# Substitutions in a nanobody against a phage head-tail connector protein

The target was a phage head-tail connector protein from Planococcaceae, possibly just one domain of it: MDYKPSEKDIDEIKSINGISAEVTKHDDYYRTMLPMLLEVVVGHTNNTFGGVYPDGSINLPGPVKIYLAKALERSLMTTGLKSRSMGSVSYSYDTSVPKELEGFLAPYKKVRFRASR

The starting binder was a nanobody of 124 residues: QVQLQESGGGLVQAGDSLRLSCAASGRTDSLKMAGWFRQAPGKEREFVAGIGLLLGATHYADFVKGRFTISRDNVKNTVYLQMNSLKPEDTAVYYCAANRKFYFKSFRRFADYWGQGTQVTVSS

In silico complex, binder last:
Amino acid sequence: MDYKPSEKDIDEIKSINGISAEVTKHDDYYRTMLPMLLEVVVGHTNNTFGGVYPDGSINLPGPVKIYLAKALERSLMTTGLKSRSMGSVSYSYDTSVPKELEGFLAPYKKVRFRASR
Amino acid sequence: QVQLQESGGGLVQAGDSLRLSCAASGRTDSLKMAGWFRQAPGKEREFVAGIGLLLGATHYADFVKGRFTISRDNVKNTVYLQMNSLKPEDTAVYYCAANRKFYFKSFRRFADYWGQGTQVTVSS
């Protein structure tokens, strides 16, 4: 099943960031970016959080929701700044969890066992 | 190692639809992202569409404009590109690509694994 953020999910993200549900100018951006950021979370933690339900929802712990909200906030700010300066920093945002946000994910990281070689 | 094999290319007329398939084999459990690129003669390879294999998050090049849809079947280890309203400008070799990490922006230029390509030719 594919993850699909609901309007309630978007309102919750905005609430965590202190943004009123009535402020909708970035809702399409949130709808596009939430699935992408969550792919990074699942890949980084090796944790599927019980998987995606038939209605497209996923049951996320509160700290993971806080991570997503803060990561979206950073992404909006970085998008504006990226129009002015570039380099390897913008490349790293593509694939990494910001160090100051790692604490929200650390408790949910799962070890993947692999045969050595 | 992962092997990627494309299929479904061919000659079609403008306005037609075509569905490309990419079957993955080998150690596919390591893959996090897959997608499609294309290369027309004399042009650089360009990104078409990408999909996260864990949650199905999709990303498209601007020129797609809703005409193409990427999807996946994790049971069959297969990724699809449904191409509708084809134009002669879509004529290219289409390549399947895959990564071990989710690189939604960097995937536009780099992939860990590449298929051999399948030709799509759209006549007017």

Residues are numbered sequentially along each chain, not by an antibody scheme. Nothing was measured in a laboratory: every structure and outcome here is a computed prediction.

The site centered on a helical stretch of the target, from Pro35 to Gly43, and took in nearby loops. The binder's CDR2 lay along the helix, with the backbone of residues 54 to 57 hydrogen-bonded to target Glu39. Its CDR3 touched both the helix and the target loop around Asp94. In CDR1, Lys32 sat near target Arg112, while framework Arg72 formed a salt bridge with target Asp2.

## Variant 1: Leu55Trp + Lys105Tyr

With Leu55Trp + Lys105Tyr introduced, the predicted verdict for binding was severe impairment. Binder Leu55 had rested against target Leu38, Glu39 and Val42, its backbone hydrogen-bonded to Tyr3 and Glu39. Binder Lys105 had lain against target Asp94 and bonded to it through the backbone. The variant could not be placed reliably on the target. Tryptophan may have been too bulky for leucine's place, but either substitution could have been responsible.

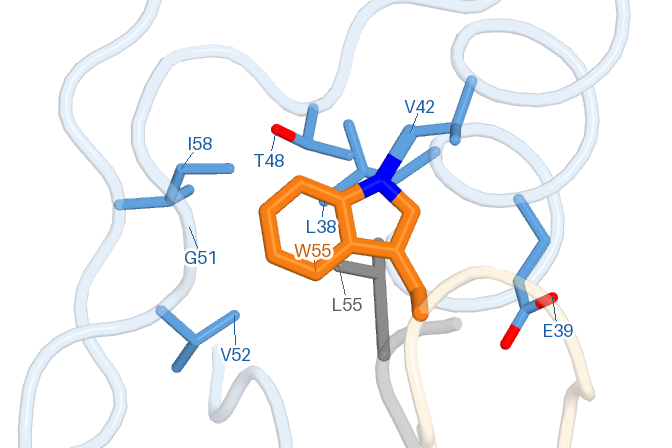
Leu55Trp near target Leu38, Glu39 and Val42, with the old side chain in gray, the new one in orange and target residues in blue. Throughout, dashed lines are the polar contacts of just the one model drawn; a bond that most other predictions lack is treated as absent in the text.

## Variant 2: Leu54Met + Ala57Tyr

Leu54Met + Ala57Tyr was expected to weaken the complex. Binder Leu54 had covered target Val42, and binder Ala57 had fitted against Pro35, Met36 and Glu39 of the helix. No dependable pose emerged for the variant. A tyrosine ring in place of alanine's methyl group could have pushed CDR2 off the helix, although the methionine's share is unknown.

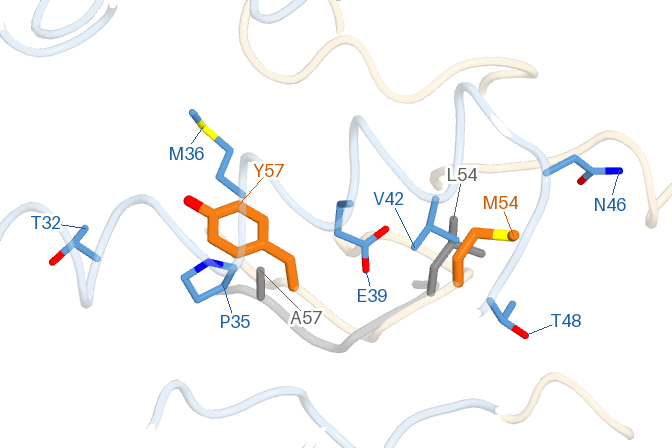
Leu54Met + Ala57Tyr beside target Pro35, Met36, Glu39 and Val42.

## Variant 3: Tyr103Asn + Arg108Tyr

Compared with the starting design, Tyr103Asn + Arg108Tyr produced tighter predicted binding. Binder Tyr103 had leaned on target Thr95, which the asparagine only grazed. Binder Arg108 had made no consistent contact, and the tyrosine brushed target Tyr91. Elsewhere, binder Leu55 gained packing against target Tyr3, while binder Lys105 and Ser106 lost their hydrogen bonds to target Asp94.

These contacts do not readily explain the gain, and neither substitution can be credited alone. Both were carried forward in what became the best design so far.

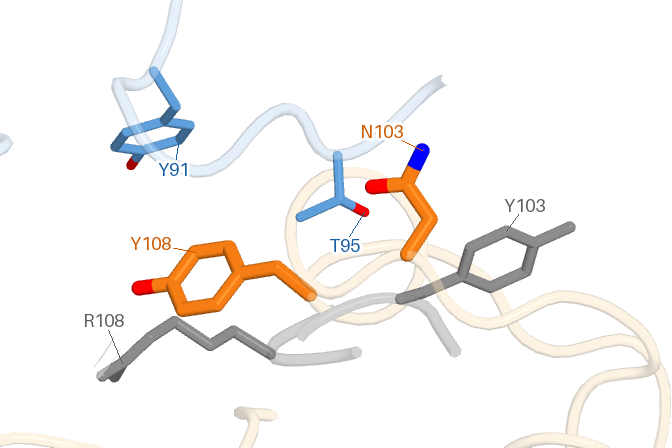
Tyr103Asn + Arg108Tyr with target Tyr91 and Thr95.

## Variant 4: Leu53Arg + Phe102Gln

Given Leu53Arg + Phe102Gln, the binder was predicted to engage the target far less readily. Binder Leu53 had scarcely reached target Glu39, whereas binder Phe102 had spread across Met36, Glu39 and Val40. The variant's position on the target was uncertain. Polar glutamine probably covered the greasy methionine and valine poorly, though the added arginine may also have hurt.

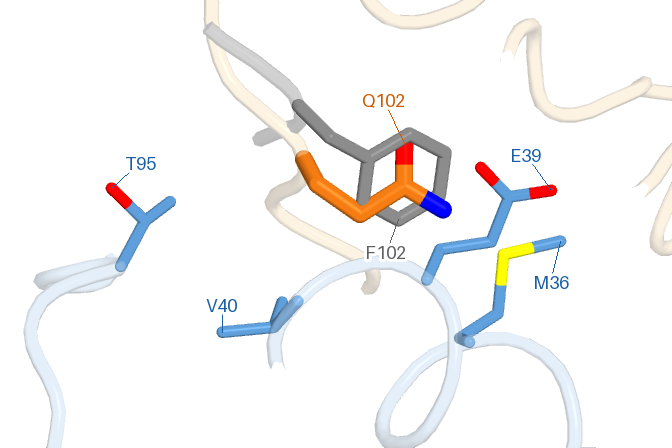
Phe102Gln beside target Met36, Glu39 and Val40.

## Variant 5: Lys32Arg + Gly56Gln

Bearing Lys32Arg + Gly56Gln, the binder was predicted to bind much less strongly, and no convincing complex was found. Binder Lys32 had placed a positive charge near target Arg112, and arginine kept that charge. Binder Gly56 had bonded to target Glu39 through its backbone. Glycine permits backbone angles that other residues resist, so glutamine might have distorted the loop, but the two effects were not separated.

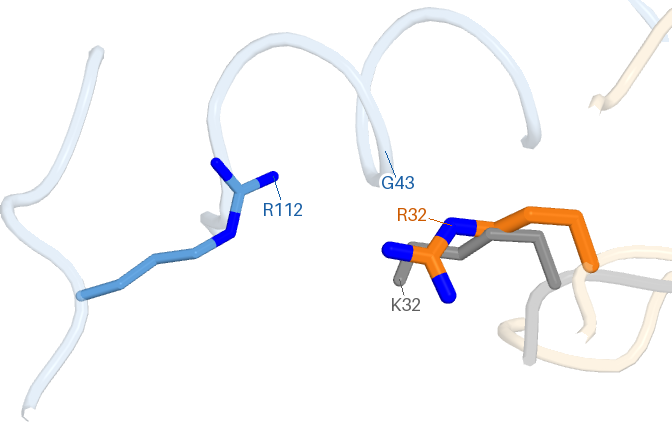
Lys32Arg near target Gly43 and Arg112.

## Variant 6: His59Tyr + Phe104Trp

Once the binder acquired His59Tyr + Phe104Trp, the modelled complex was about as stable as before. Binder Tyr59 rested on target Met36, as the histidine had. Binder Trp104 kept phenylalanine's contact with Met36 and also reached target Met33 and Thr95, while binder Lys105 picked up target Tyr93. There was apparently room for larger rings here, but the extra contact brought no clear benefit, and the pair was not kept.

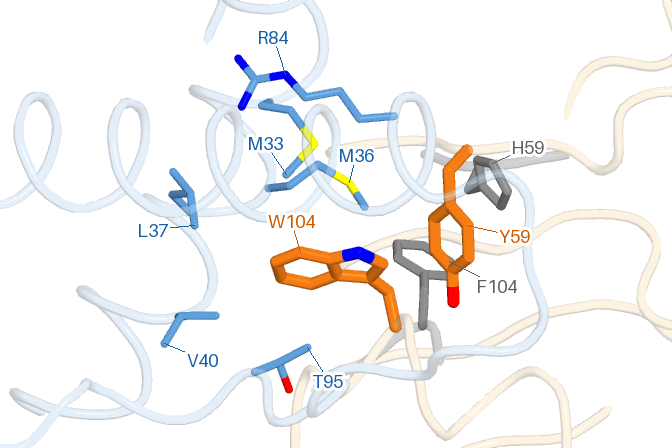
His59Tyr + Phe104Trp around target Met33, Met36 and Thr95.

## Variant 7: Leu54Phe + Leu55Lys

When Leu54Phe + Leu55Lys was introduced, the computed verdict was a large impairment. Both binder leucines had touched target Val42, with Leu55 also nestled against Tyr3, Leu38 and Glu39. The variant had no trustworthy pose. Lysine might seem a natural partner for Glu39, but its charge would have entered largely hydrophobic surroundings. The phenylalanine may have added crowding.

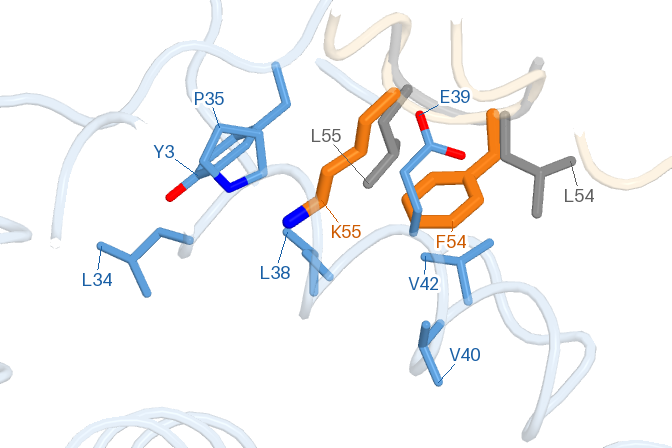
Leu54Phe + Leu55Lys laid onto the earlier design's pose, near target Tyr3, Leu38, Glu39 and Val42.

## Variant 8: Ala57Phe + Phe102Lys

Ala57Phe + Phe102Lys was expected to weaken the complex greatly, and its binding geometry was left unresolved. Binder Ala57 and Phe102 had both lain against target Met36 and Glu39. As in variant 2, a ring at 57 may have been too large, and as in variant 4, a polar side chain at 102 may have suited the helix poorly. Either could account for the loss.

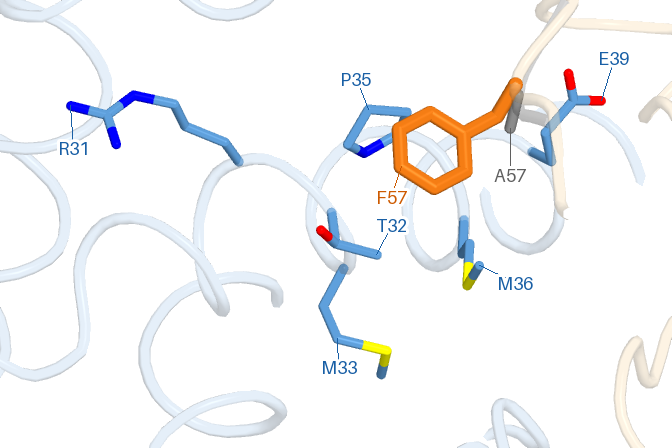
Ala57Phe laid onto the earlier design's pose, beside target Pro35, Met36 and Glu39.

## Variant 9: Gly56Met + Lys105Ile

Against the best design so far, Gly56Met + Lys105Ile produced far looser predicted binding. Binder Gly56 had hydrogen-bonded to target Glu39, and binder Lys105 had by now settled against target Tyr91. No credible pose showed what replaced these contacts. The result fitted a need for glycine at 56, but it equally fitted a need for lysine at 105, which had also been replaced in variant 1.

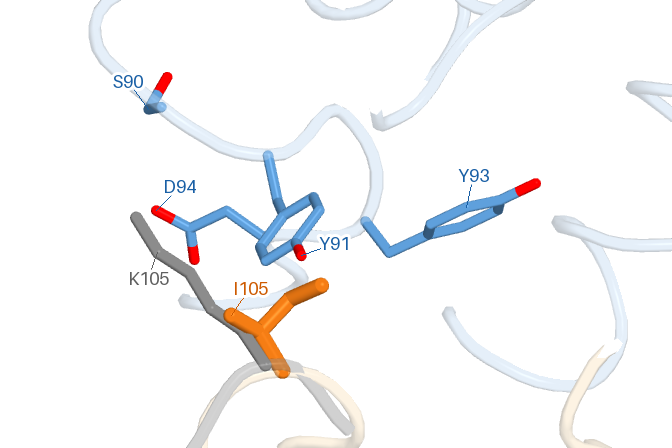
Lys105Ile laid onto the earlier design's pose, near target Tyr91, Tyr93 and Asp94.

## Variant 10: Phe104Ser

Carrying Phe104Ser, the binder was predicted to bind less readily. The phenylalanine had packed against target Met36, but serine only skimmed target Tyr93, Asp94 and Thr95. Binder Phe102 gained a backbone hydrogen bond to Thr95, and binder Leu55 lost its packing on target Tyr3. Since tryptophan had been tolerated at 104, the likely problem was the loss of hydrophobic cover over Met36.

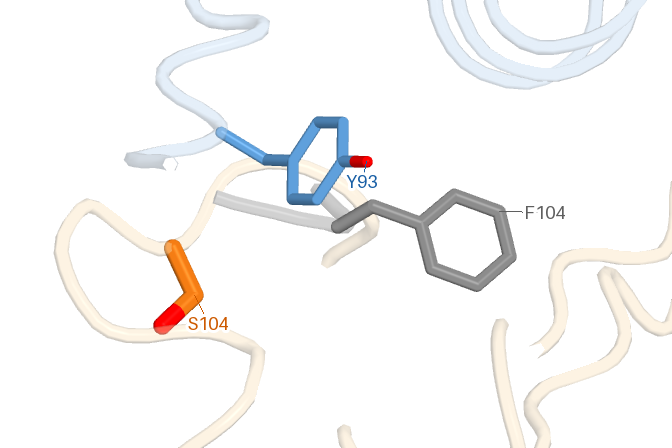
Phe104Ser near target Tyr93, with the old binder laid onto the new pose.

## Variant 11: Leu55Asn

With Leu55Asn, the binder was predicted to bind far less strongly and could no longer be positioned with confidence. This variant isolated binder Leu55, which had sat among target Tyr3, Leu38, Glu39 and Val42. Asparagine is similar in size and could in principle make the same backbone hydrogen bonds. The loss therefore suggested that leucine's hydrophobic packing was essential.

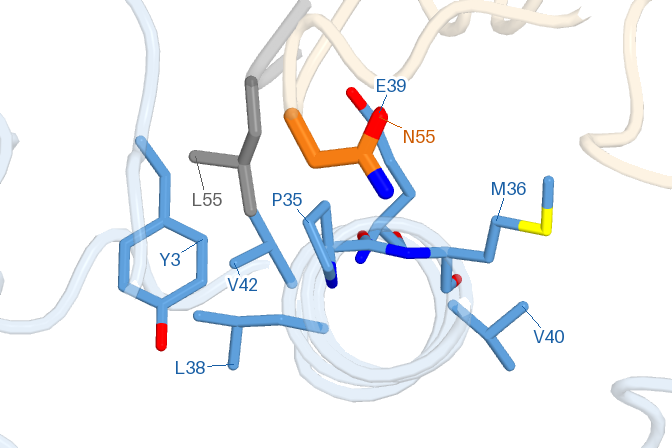
Leu55Asn laid onto the earlier design's pose, among target Tyr3, Leu38, Glu39 and Val42.

## Variant 12: Lys32Glu

After the binder acquired Lys32Glu, the modelled complex was more stable. The lysine had stood close to the like charge of target Arg112, whereas the glutamate made only glancing contact with target Glu39 and Gly43. With so little direct contact, relief of repulsion was the likeliest explanation, and arginine in variant 5 would have offered no such relief. Lys32Glu was carried forward into the best design so far.

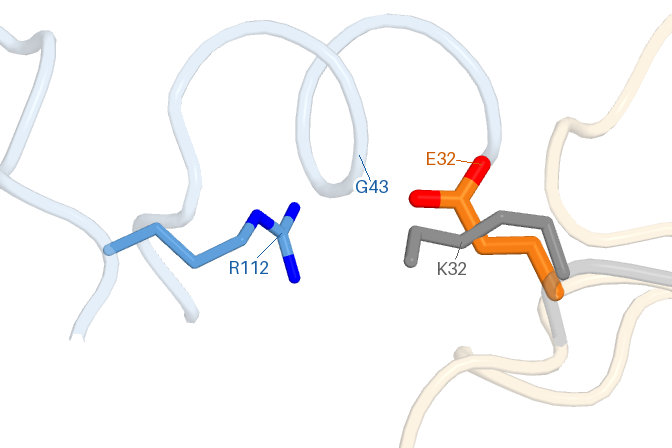
Lys32Glu near target Gly43 and Arg112.

## Variant 13: Leu55Asn

With Leu55Asn introduced into the binder that now carried Glu32, the predicted verdict was again severe impairment. The leucine had held the same contacts with target Tyr3, Leu38, Glu39 and Val42, and asparagine again gave no reliable pose. A better charge match in CDR1 apparently could not make up for lost packing in CDR2.

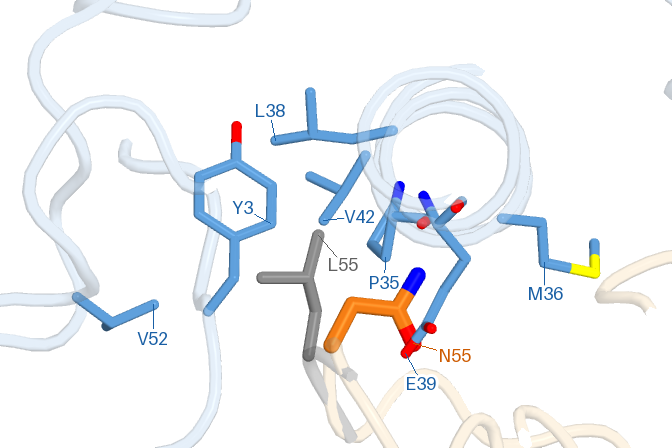
Leu55Asn laid onto the earlier design's pose, beside target Tyr3, Leu38, Glu39 and Val42.

## Variant 14: Leu53Tyr

Leu53Tyr was expected to weaken the complex. Both side chains at this binder position made only marginal contact with target Glu39, so the contacts do not explain the loss. Leucine may help shape CDR2, a role that neither tyrosine nor the arginine of variant 4 would necessarily fill.

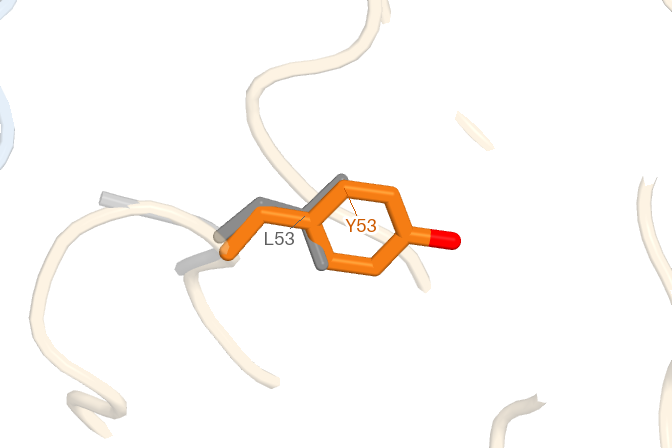
Leu53Tyr, with no target residue close enough to be drawn.

## Variant 15: Phe102Met

Relative to the best design so far, Phe102Met produced looser predicted binding. The methionine still touched target Glu39 and Val40 but lost phenylalanine's contact with Met36, while binder Phe104 gained contact with Glu39. Together with the glutamine and lysine variants, this suggested that hydrophobicity helped at 102 but was not enough. The broad, rigid ring seemed to span the helix better than a flexible chain.

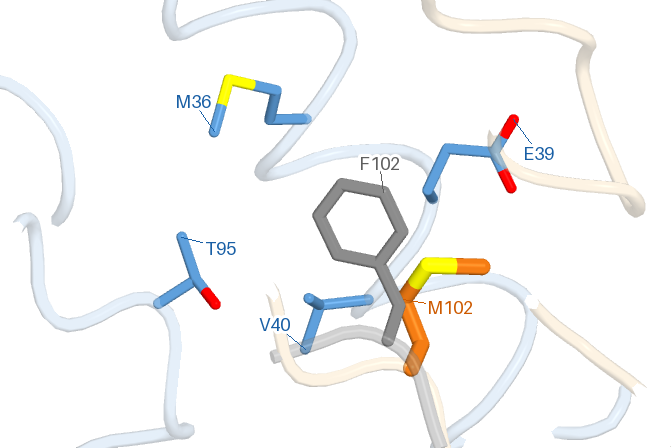
Phe102Met against target Met36, Glu39 and Val40.

## Variant 16: Phe104Leu + Ala111Pro

Given Phe104Leu + Ala111Pro, the binder was predicted to bind more readily. Binder Leu104 kept the contact with target Met36 and added Tyr93 and Thr95, linking helix and loop. Neither alanine nor proline at binder position 111 touched the target consistently. Leucine may have fitted better, or proline may have stiffened CDR3. Tryptophan had also added contacts at 104 without a clear gain, so leucine cannot simply take the credit. Both substitutions were kept.

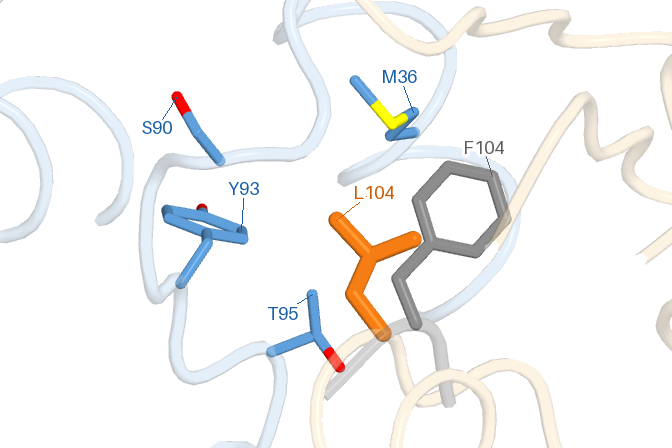
Phe104Leu among target Met36, Tyr93 and Thr95.

## The final design

The best design overall was variant 16: QVQLQESGGGLVQAGDSLRLSCAASGRTDSLEMAGWFRQAPGKEREFVAGIGLLLGATHYADFVKGRFTISRDNVKNTVYLQMNSLKPEDTAVYYCAANRKFNLKSFYRFPDYWGQGTQVTVSS

It carried Lys32Glu + Tyr103Asn + Phe104Leu + Arg108Tyr + Ala111Pro and was predicted to bind far better than the start, with a confidently modelled interface. CDR2 was unchanged in sequence, and binder Glu32 now formed a salt bridge with target Arg112.

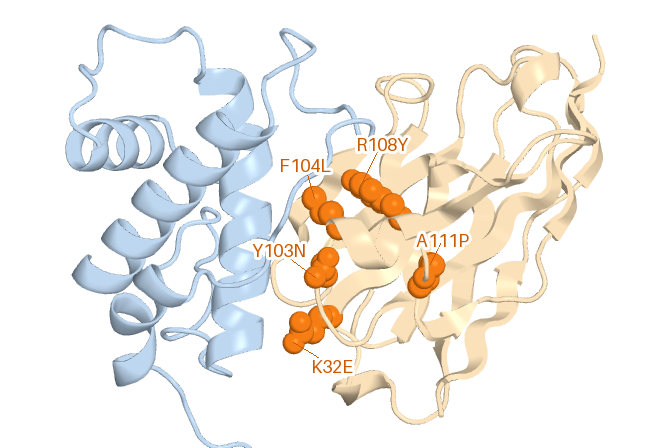
The whole final complex, with the target in pale blue, the binder in pale orange and side chains that differ from the start as orange spheres.

## What this target wants from a binder

The predictions favored a CDR2 lying close along the target helix, with the backbone of binder residues 54 to 57 bonded to Glu39. The firmest requirement was binder Leu55, packed against target Leu38 and Val42. Binder Leu53 was preferred to tyrosine. Leu54, Gly56, Ala57 and Lys105 also looked worth keeping, although they were only replaced in paired substitutions.

In CDR3, the predictions favored phenylalanine at 102 across target Met36, Glu39 and Val40, and a sizable hydrophobic side chain at 104 over Met36. In CDR1, they favored a negative charge at 32, facing target Arg112. Binder Asn103, Tyr108 and Pro111 came with predicted gains, but their individual roles remained unknown.

The changes to avoid, on these predictions, were polar side chains at binder positions 55, 102 and 104, a positive charge at 32, and probably added bulk at 55 to 57.